# Fitting an antibody to a basic loop on a SprT-like protein

An arginine sits in a loop of our target, a bacterial SprT-like domain-containing protein, with other positively charged residues close on either side. The binder is an antibody Fv that meets this loop and the strands beside it. All structures and effects on binding here are a model's predictions, and none has been tested in an assay.

Target sequence: MRDNKWLENLFDEMWEKYFFDVRRANQIEVKFSRKARTRLGSIRMTRDKKKSIILLNGLFRDSLIPTQVVEGVLAHEIVHYAHGFCSPLKRQHRHPHKGGVVKNEMVSRGLEHQYRIEKAWTKDNFVKEVSL

Starting design: VH: EVQLVESGGGLVQPGRSLRLSCAASGFTISSDYMNWVRQAPGKGLEWVSGILPGSGRTSYADSVQGRFTISRDNGKNSLYLQMNSLRAEDTALYFCAKDSDDMFSIVLEVVWGQGTMVTVSS VL: QSELTQPRSVSGSPGQSVTISCTGSSSYNLSRYDIHWYQQHPGKAPKLLISGDDKRPSGVPDRFSGSKSGNTASLTISGLQAEDEADYYCQSYDLRLGKWVFGTGTDVTVL

Here is the predicted structure of the unmutated complex.
Amino acid sequence: MRDNKWLENLFDEMWEKYFFDVRRANQIEVKFSRKARTRLGSIRMTRDKKKSIILLNGLFRDSLIPTQVVEGVLAHEIVHYAHGFCSPLKRQHRHPHKGGVVKNEMVSRGLEHQYRIEKAWTKDNFVKEVSL
Amino acid sequence: EVQLVESGGGLVQPGRSLRLSCAASGFTISSDYMNWVRQAPGKGLEWVSGILPGSGRTSYADSVQGRFTISRDNGKNSLYLQMNSLRAEDTALYFCAKDSDDMFSIVLEVVWGQGTMVTVSS
Amino acid sequence: QSELTQPRSVSGSPGQSVTISCTGSSSYNLSRYDIHWYQQHPGKAPKLLISGDDKRPSGVPDRFSGSKSGNTASLTISGLQAEDEADYYCQSYDLRLGKWVFGTGTDVTVL
């Protein structure tokens, strides 16, 4: 079973490999949440802006779920941070989920494989809130 | 204070329709996972239907699929269950329940209404 | 068809401990989902006792505890009291289908 230390190590590896140009403008905490039913990941910033908190769904503690799925979800939240959503960085998009901005960012950074694997896994394994 | 108040239950003949209402207060109904749960007399709890926060995607128990429709009216902050083609086995106390899908909460919070009784009988 | 099976009834004397099991069917992997426990007195709505396998909401006495191992979750009531006489349900989810799943229910009798 994966723990928060495993997730912290993966987060640092992902940042160094794919997001090395993104400044960590505040403290970033990453950890597993409870097994939420409609979200795989989330990011929030504290009111004083000194910390951003990235949560991954507690479902991902199960090591039978491929690591690349976890990377896809984690990269999605790091892209939000990089775009200034729930982070002190300059806000780049009014609507962080419109126009494929997250997909485009992940593809441009070499994360297309993780994006596609996460999408396929989610379609088969998770009822997700879908904006239509 | 969060509250849920069900209404619209009653005695109805098989094959007829009935609409249940659940008035919500103390929270915005579209922000939480809303559910209908029923309990036949002397029996256990049975989940009937749910509606997701935001988009409002719906789901149903196999026993009611195609006969029941869950919906919400965000302007009235209310949840509904339209029950068509009622059968004797639909006789139950019907509860409205809310459940927060907040990843930042350590403890899930679930709030129940008092229930409204539906009796399907000749 | 119930994916979560509980014993029909359990009993104990005041001050004793009772344990209620909740076992997933062969097609339901309980270890992947949170388990919640509800207490229901006659004529009342269910009350949440345990969420997320082992967490007590504010106001729930510490004599109620939950655990989960493999495909079985357990609710333990230690120091059994007369007011603990009620029905108890485990509840979980089917995240693929977006559904709640209830256990079959257990009637606890205080002797």

Numbering runs sequentially along each chain, without an antibody scheme. Binder residues are marked VH or VL, and residues without a chain label belong to the target, including our arginine, R37. Each round compares a variant with the parent sequence, meaning the best design up to that point.

## 1. VH D99K

VH D99, in CDR-H3, forms a salt bridge with target R37. What happens when lysine reverses its charge?

Predicted affinity decreases, and the aspartate stays. The variant cannot be placed on the target with confidence, so there are no new contacts to read. The likely cause is that an attraction to R37 has become a repulsion.

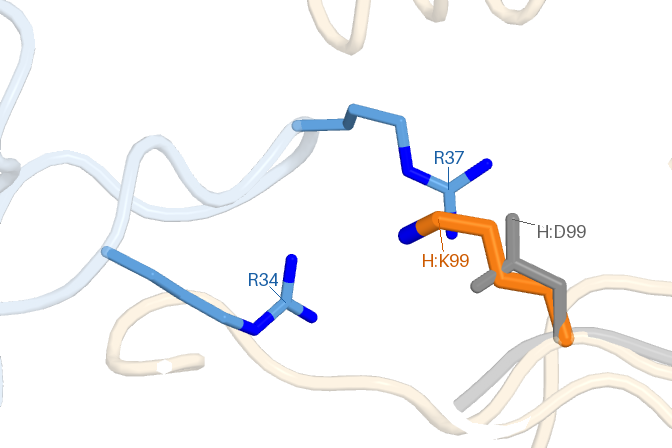
VH D99K laid onto the parent's pose, with the old side chain in gray, the new one in orange and target R34 and R37 in blue. The close-ups each come from a single predicted structure, whose polar contacts are dashed; only those that persist from model to model count as bonds in the text.

## 2. VL R96K

In CDR-L3, VL R96 only grazes target D124, N125 and V127. How much can exchanging one positive side chain for another matter?

Predicted affinity increases greatly, and VL R96K enters the parent sequence. The lysine rests against N125. Elsewhere, VH P53, VH D99 and VH M103 gain packing against E129, R37 and A36 respectively, while some backbone hydrogen bonds to R34 and K35 disappear. The smaller side chain may let the loops settle differently, but the contacts do not explain so large a gain.

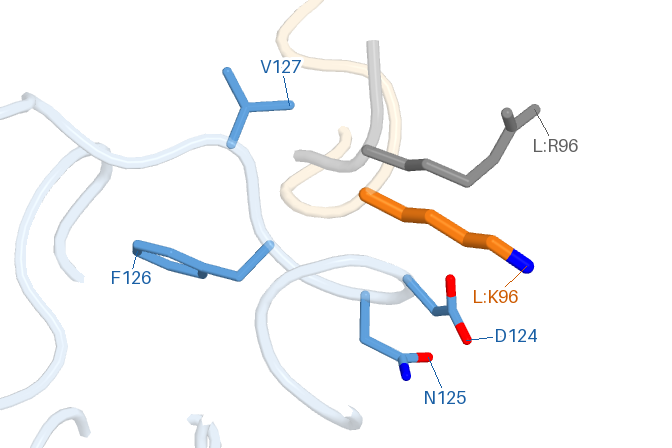
VL R96K beside target D124, N125, F126 and V127.

## 3. VH F104D

The ring of VH F104, in CDR-H3, lies across the target's strands at S42, R44, I53 and L55. With an arginine among those neighbors, how does aspartate compare?

The edit decreases predicted affinity and is set aside. Aspartate makes a salt bridge with R44 but no longer touches S42, I53 or L55. The new charge pair apparently cannot repay the loss of a ring covering nonpolar side chains.

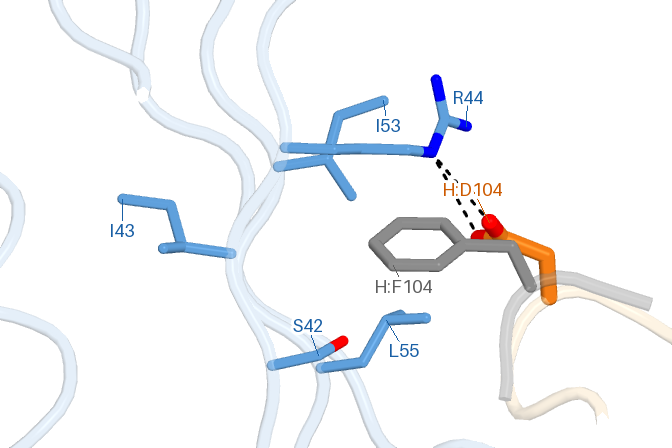
VH F104D with target S42, I43, R44, I53 and L55.

## 4. VL H36Y

VL H36, in CDR-L1, sits just at the edge of contact with target R37. What does a tyrosine do here?

It increases predicted affinity, so the parent sequence now carries VL H36Y/R96K. The tyrosine packs against R37, and VL Q91 gains a hydrogen bond to the same arginine, although VH Y33 and VH D99 lose their packing there. The longer aromatic side chain probably gives R37 a closer fit on its VL side.

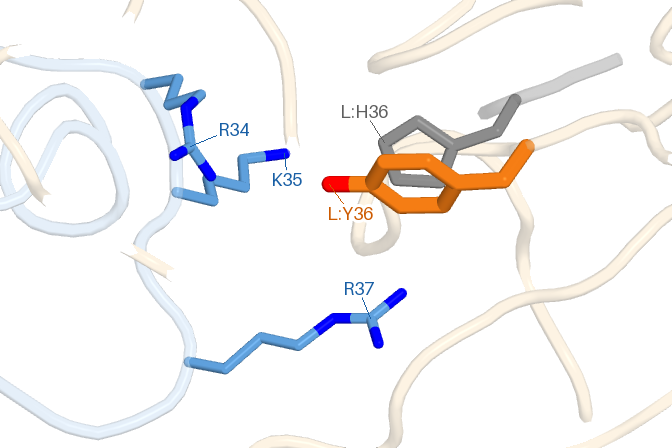
VL H36Y near target R34, K35 and R37.

## 5. VL Y93Q

Another tyrosine, VL Y93 in CDR-L3, also lies against target R37. What follows if glutamine takes its place?

A large decrease in predicted affinity follows, and the tyrosine is retained. Glutamine still touches R37 and even hydrogen bonds to it, but the bond from VL Q91 is lost. An aromatic face suits arginine's flat, charged end, and a flexible amide is plausibly a poor substitute.

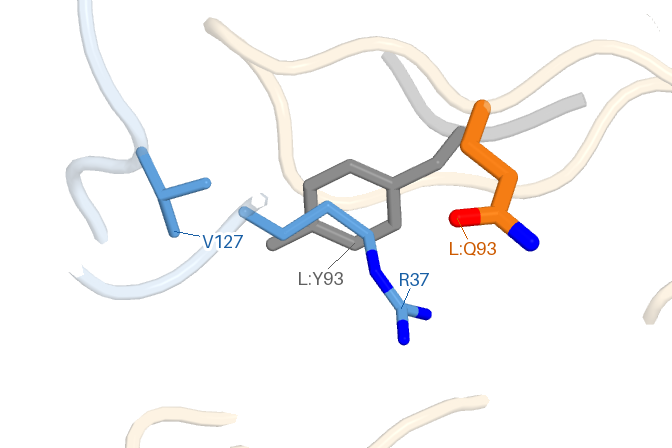
VL Y93Q with target R37 and V127.

## 6. VH D101W

VH D101, in CDR-H3, pairs with the charge of target R34, touches A36 and R37, and accepts a hydrogen bond from the R37 backbone. How does tryptophan fare in this spot?

Predicted affinity decreases sharply, leaving the parent sequence unchanged. No reliable bound arrangement emerges. Tryptophan has neither the charge nor the acceptor oxygens of aspartate, and its bulk probably crowds the loop.

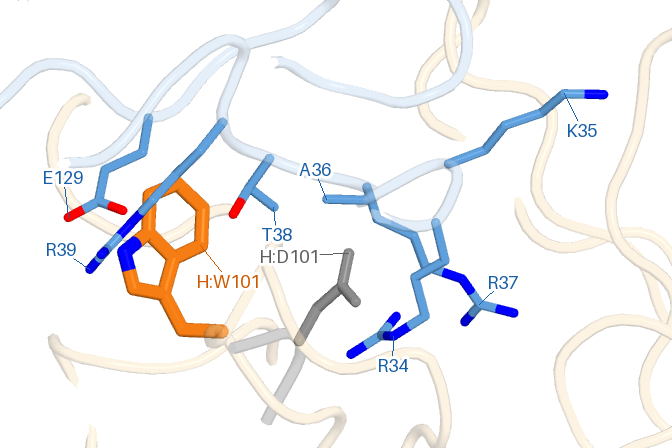
VH D101W overlaid on the parent's pose, with target R34 through R39 and E129.

## 7. VL D34W

In CDR-L1, VL D34 lies against target K35 and forms a salt bridge with it. Lysine can pair with an acid or rest on an aromatic ring, so what does tryptophan bring?

It brings a steep decrease in predicted affinity and is dropped. The model finds no convincing placement for this variant. Lost charge pairing, added bulk or both could be responsible, and this edit alone cannot separate them.

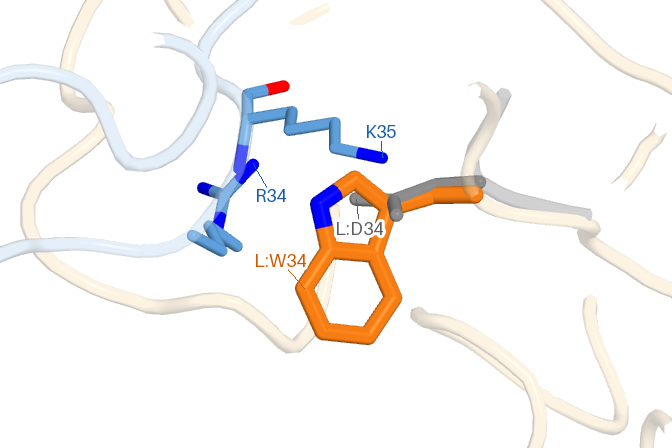
VL D34W superimposed on the parent's pose beside target R34 and K35.

## 8. VH D101E

Return to VH D101, with its salt bridge to target R34, its packing against A36 and R37 and its bond to the R37 backbone. What if the charge stays and the side chain grows by one methylene?

Predicted affinity decreases, though less than with tryptophan, and aspartate remains. Glutamate reproduces the local contacts, but VH L52 parts from K128, VH M103 parts from L40, and VL Q91 loses its bond to R37. Accommodating the extra length may nudge the rest of the interface, which suggests that reach matters here as well as charge.

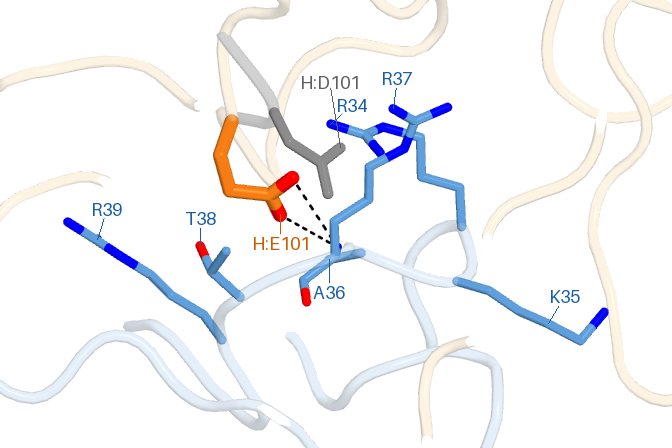
VH D101E alongside target R34 through R39.

## 9. VL D34G

Consider again VL D34, the salt-bridge partner of target K35. What happens with glycine, which has no side chain?

Predicted affinity decreases steeply, and the parent sequence stands. The bound position is again uncertain. Crowding cannot explain this result, so losing the acid beside K35 is the simplest reason that fits both glycine and tryptophan. Glycine may also loosen CDR-L1.

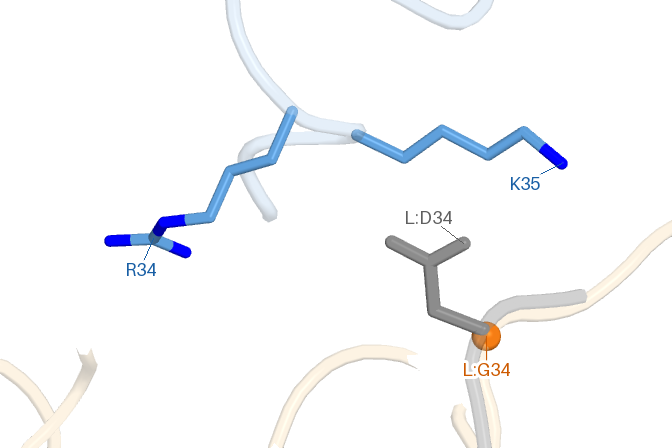
VL D34G laid onto the parent's pose, with target R34 and K35.

## 10. VH F104Y

In the current parent sequence, VH F104 covers target S42, I43, R44, I53 and L55. Tyrosine keeps the ring and adds a hydroxyl. Which way does that move the prediction?

Predicted affinity decreases, so phenylalanine is kept. Tyrosine preserves most of the packing and hydrogen bonds to S42 and the backbone of I43 and R44, while contacts elsewhere with L40, K128 and E129 are lost. A hydroxyl must give up water to enter an interface, and the new bonds may not cover that cost plus the lost packing.

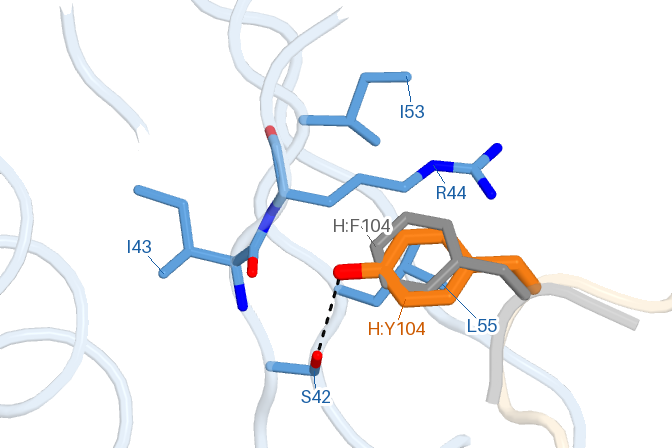
VH F104Y against target S42, I43, R44, I53 and L55.

## 11. VH F104D with VL Y36 present

The VH F104 ring, spanning target S42 through R44, I53 and L55, is again replaced by aspartate. Does the answer change now that the parent sequence includes VL H36Y?

The direction holds, but this time the decrease in predicted affinity is large, and the edit is discarded. Aspartate again touches only R44, forming a salt bridge. The contacts gained in round 4 by VH L52, VH M103 and VL Q91 also vanish, which may explain the heavier penalty. Taken with the tyrosine result, this suggests that the patch prefers a wholly nonpolar ring.

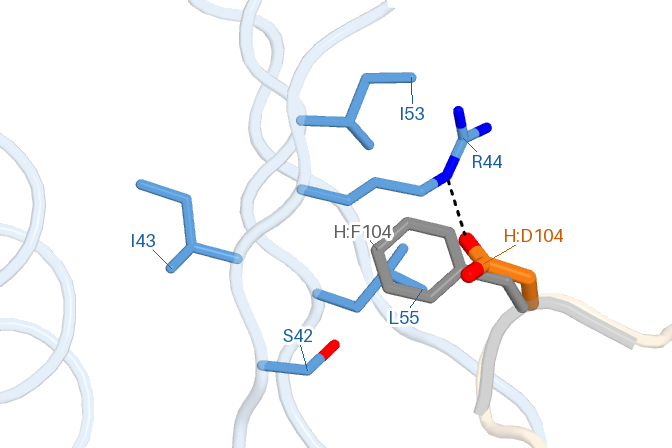
VH F104D among target S42, I43, R44, I53 and L55.

## 12. VL L95S

VL L95, in CDR-L3, nestles among target R37, L59 and F126, and its backbone hydrogen bonds to that of V127. What comes of a small, polar serine here?

The variant shows a decrease in predicted affinity and is not carried forward. The antibody shifts on the target: the serine now touches and hydrogen bonds to target H93, and its backbone pairs with that of target R94. Leucine's nonpolar bulk presumably helps hold CDR-L3 in its earlier position.

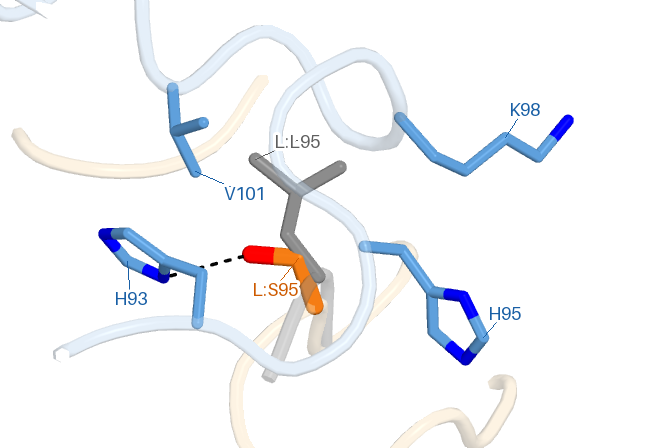
VL L95S, with the parent laid onto the variant's pose, near target H93, H95, K98 and V101.

## 13. VL L95Y

Take the same leucine, set against target R37, L59 and F126 and paired by backbone with V127. How does the site respond to tyrosine?

Predicted affinity increases, and VL L95Y joins the parent sequence. Tyrosine keeps those contacts and also reaches K35, packing against it and hydrogen bonding to its backbone. VL S31 regains a backbone hydrogen bond to K35 as well. Unlike serine, tyrosine seems large enough to fill the space while delivering its hydroxyl to a partner.

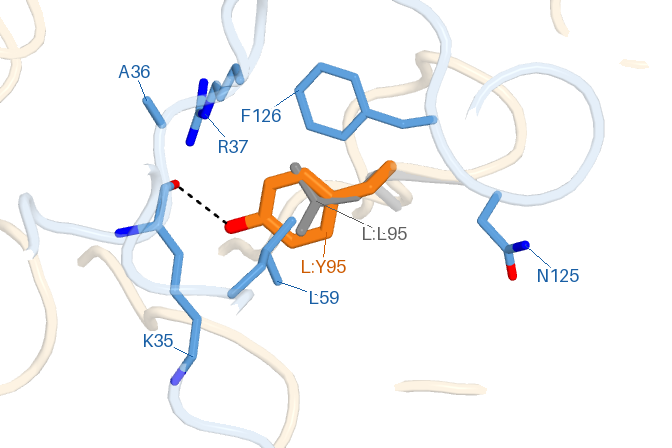
VL L95Y with target K35, A36, R37, L59, N125 and F126.

## 14. VL D34R

VL D34 now holds target K35 by a salt bridge, packing and a hydrogen bond to its backbone. What is the effect of a long, positively charged arginine here?

Predicted affinity decreases by a wide margin, and the aspartate stays. No trustworthy pose is found. Arginine probably repels K35, but since glycine and tryptophan also fare badly, the shared cause is most likely the missing carboxylate.

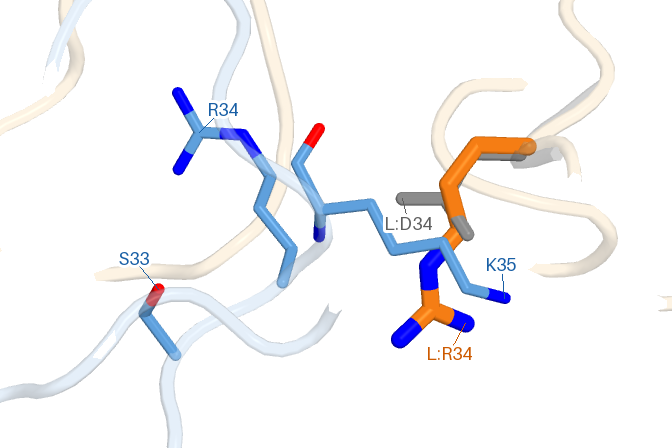
VL D34R overlaid on the parent's pose, with target S33, R34 and K35.

## What does this target want from a binder?

The best design in the series carries VL H36Y/L95Y/R96K. Its predicted affinity is far above that of the start, and its interface is modelled with confidence.

Final design: VH: EVQLVESGGGLVQPGRSLRLSCAASGFTISSDYMNWVRQAPGKGLEWVSGILPGSGRTSYADSVQGRFTISRDNGKNSLYLQMNSLRAEDTALYFCAKDSDDMFSIVLEVVWGQGTMVTVSS VL: QSELTQPRSVSGSPGQSVTISCTGSSSYNLSRYDIYWYQQHPGKAPKLLISGDDKRPSGVPDRFSGSKSGNTASLTISGLQAEDEADYYCQSYDYKLGKWVFGTGTDVTVL

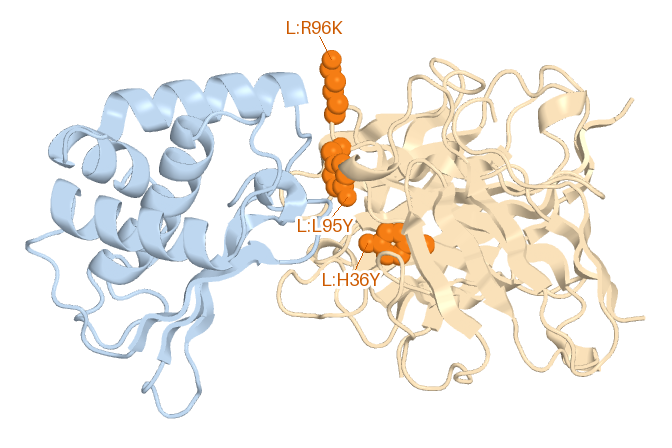
The final complex, with the target in pale blue, the binder in pale orange and the side chains that differ from the start as orange spheres.

The predictions favor aspartates facing the basic loop: VH D99 for target R37, VH D101 for R34 and the loop backbone, and VL D34 for K35. They also favor tyrosines at VL 36, 93 and 95, near R37, although VL Y36 no longer shows direct packing in the final complex. At VL 96, beside D124 and N125, lysine is strongly preferred to arginine for reasons that remain unclear.

On the neighboring strands, the predictions favor a nonpolar ring at VH F104, over I53 and L55. VH M103 packs broadly nearby and VH D102 pairs with R44, though neither is varied here.

The changes to avoid, by these predictions, are removing or reversing the loop-facing charges, lengthening VH D101, and trading close packing for small polar side chains. A new hydrogen bond or salt bridge is not enough on its own, and it appears most useful when the surrounding fit survives.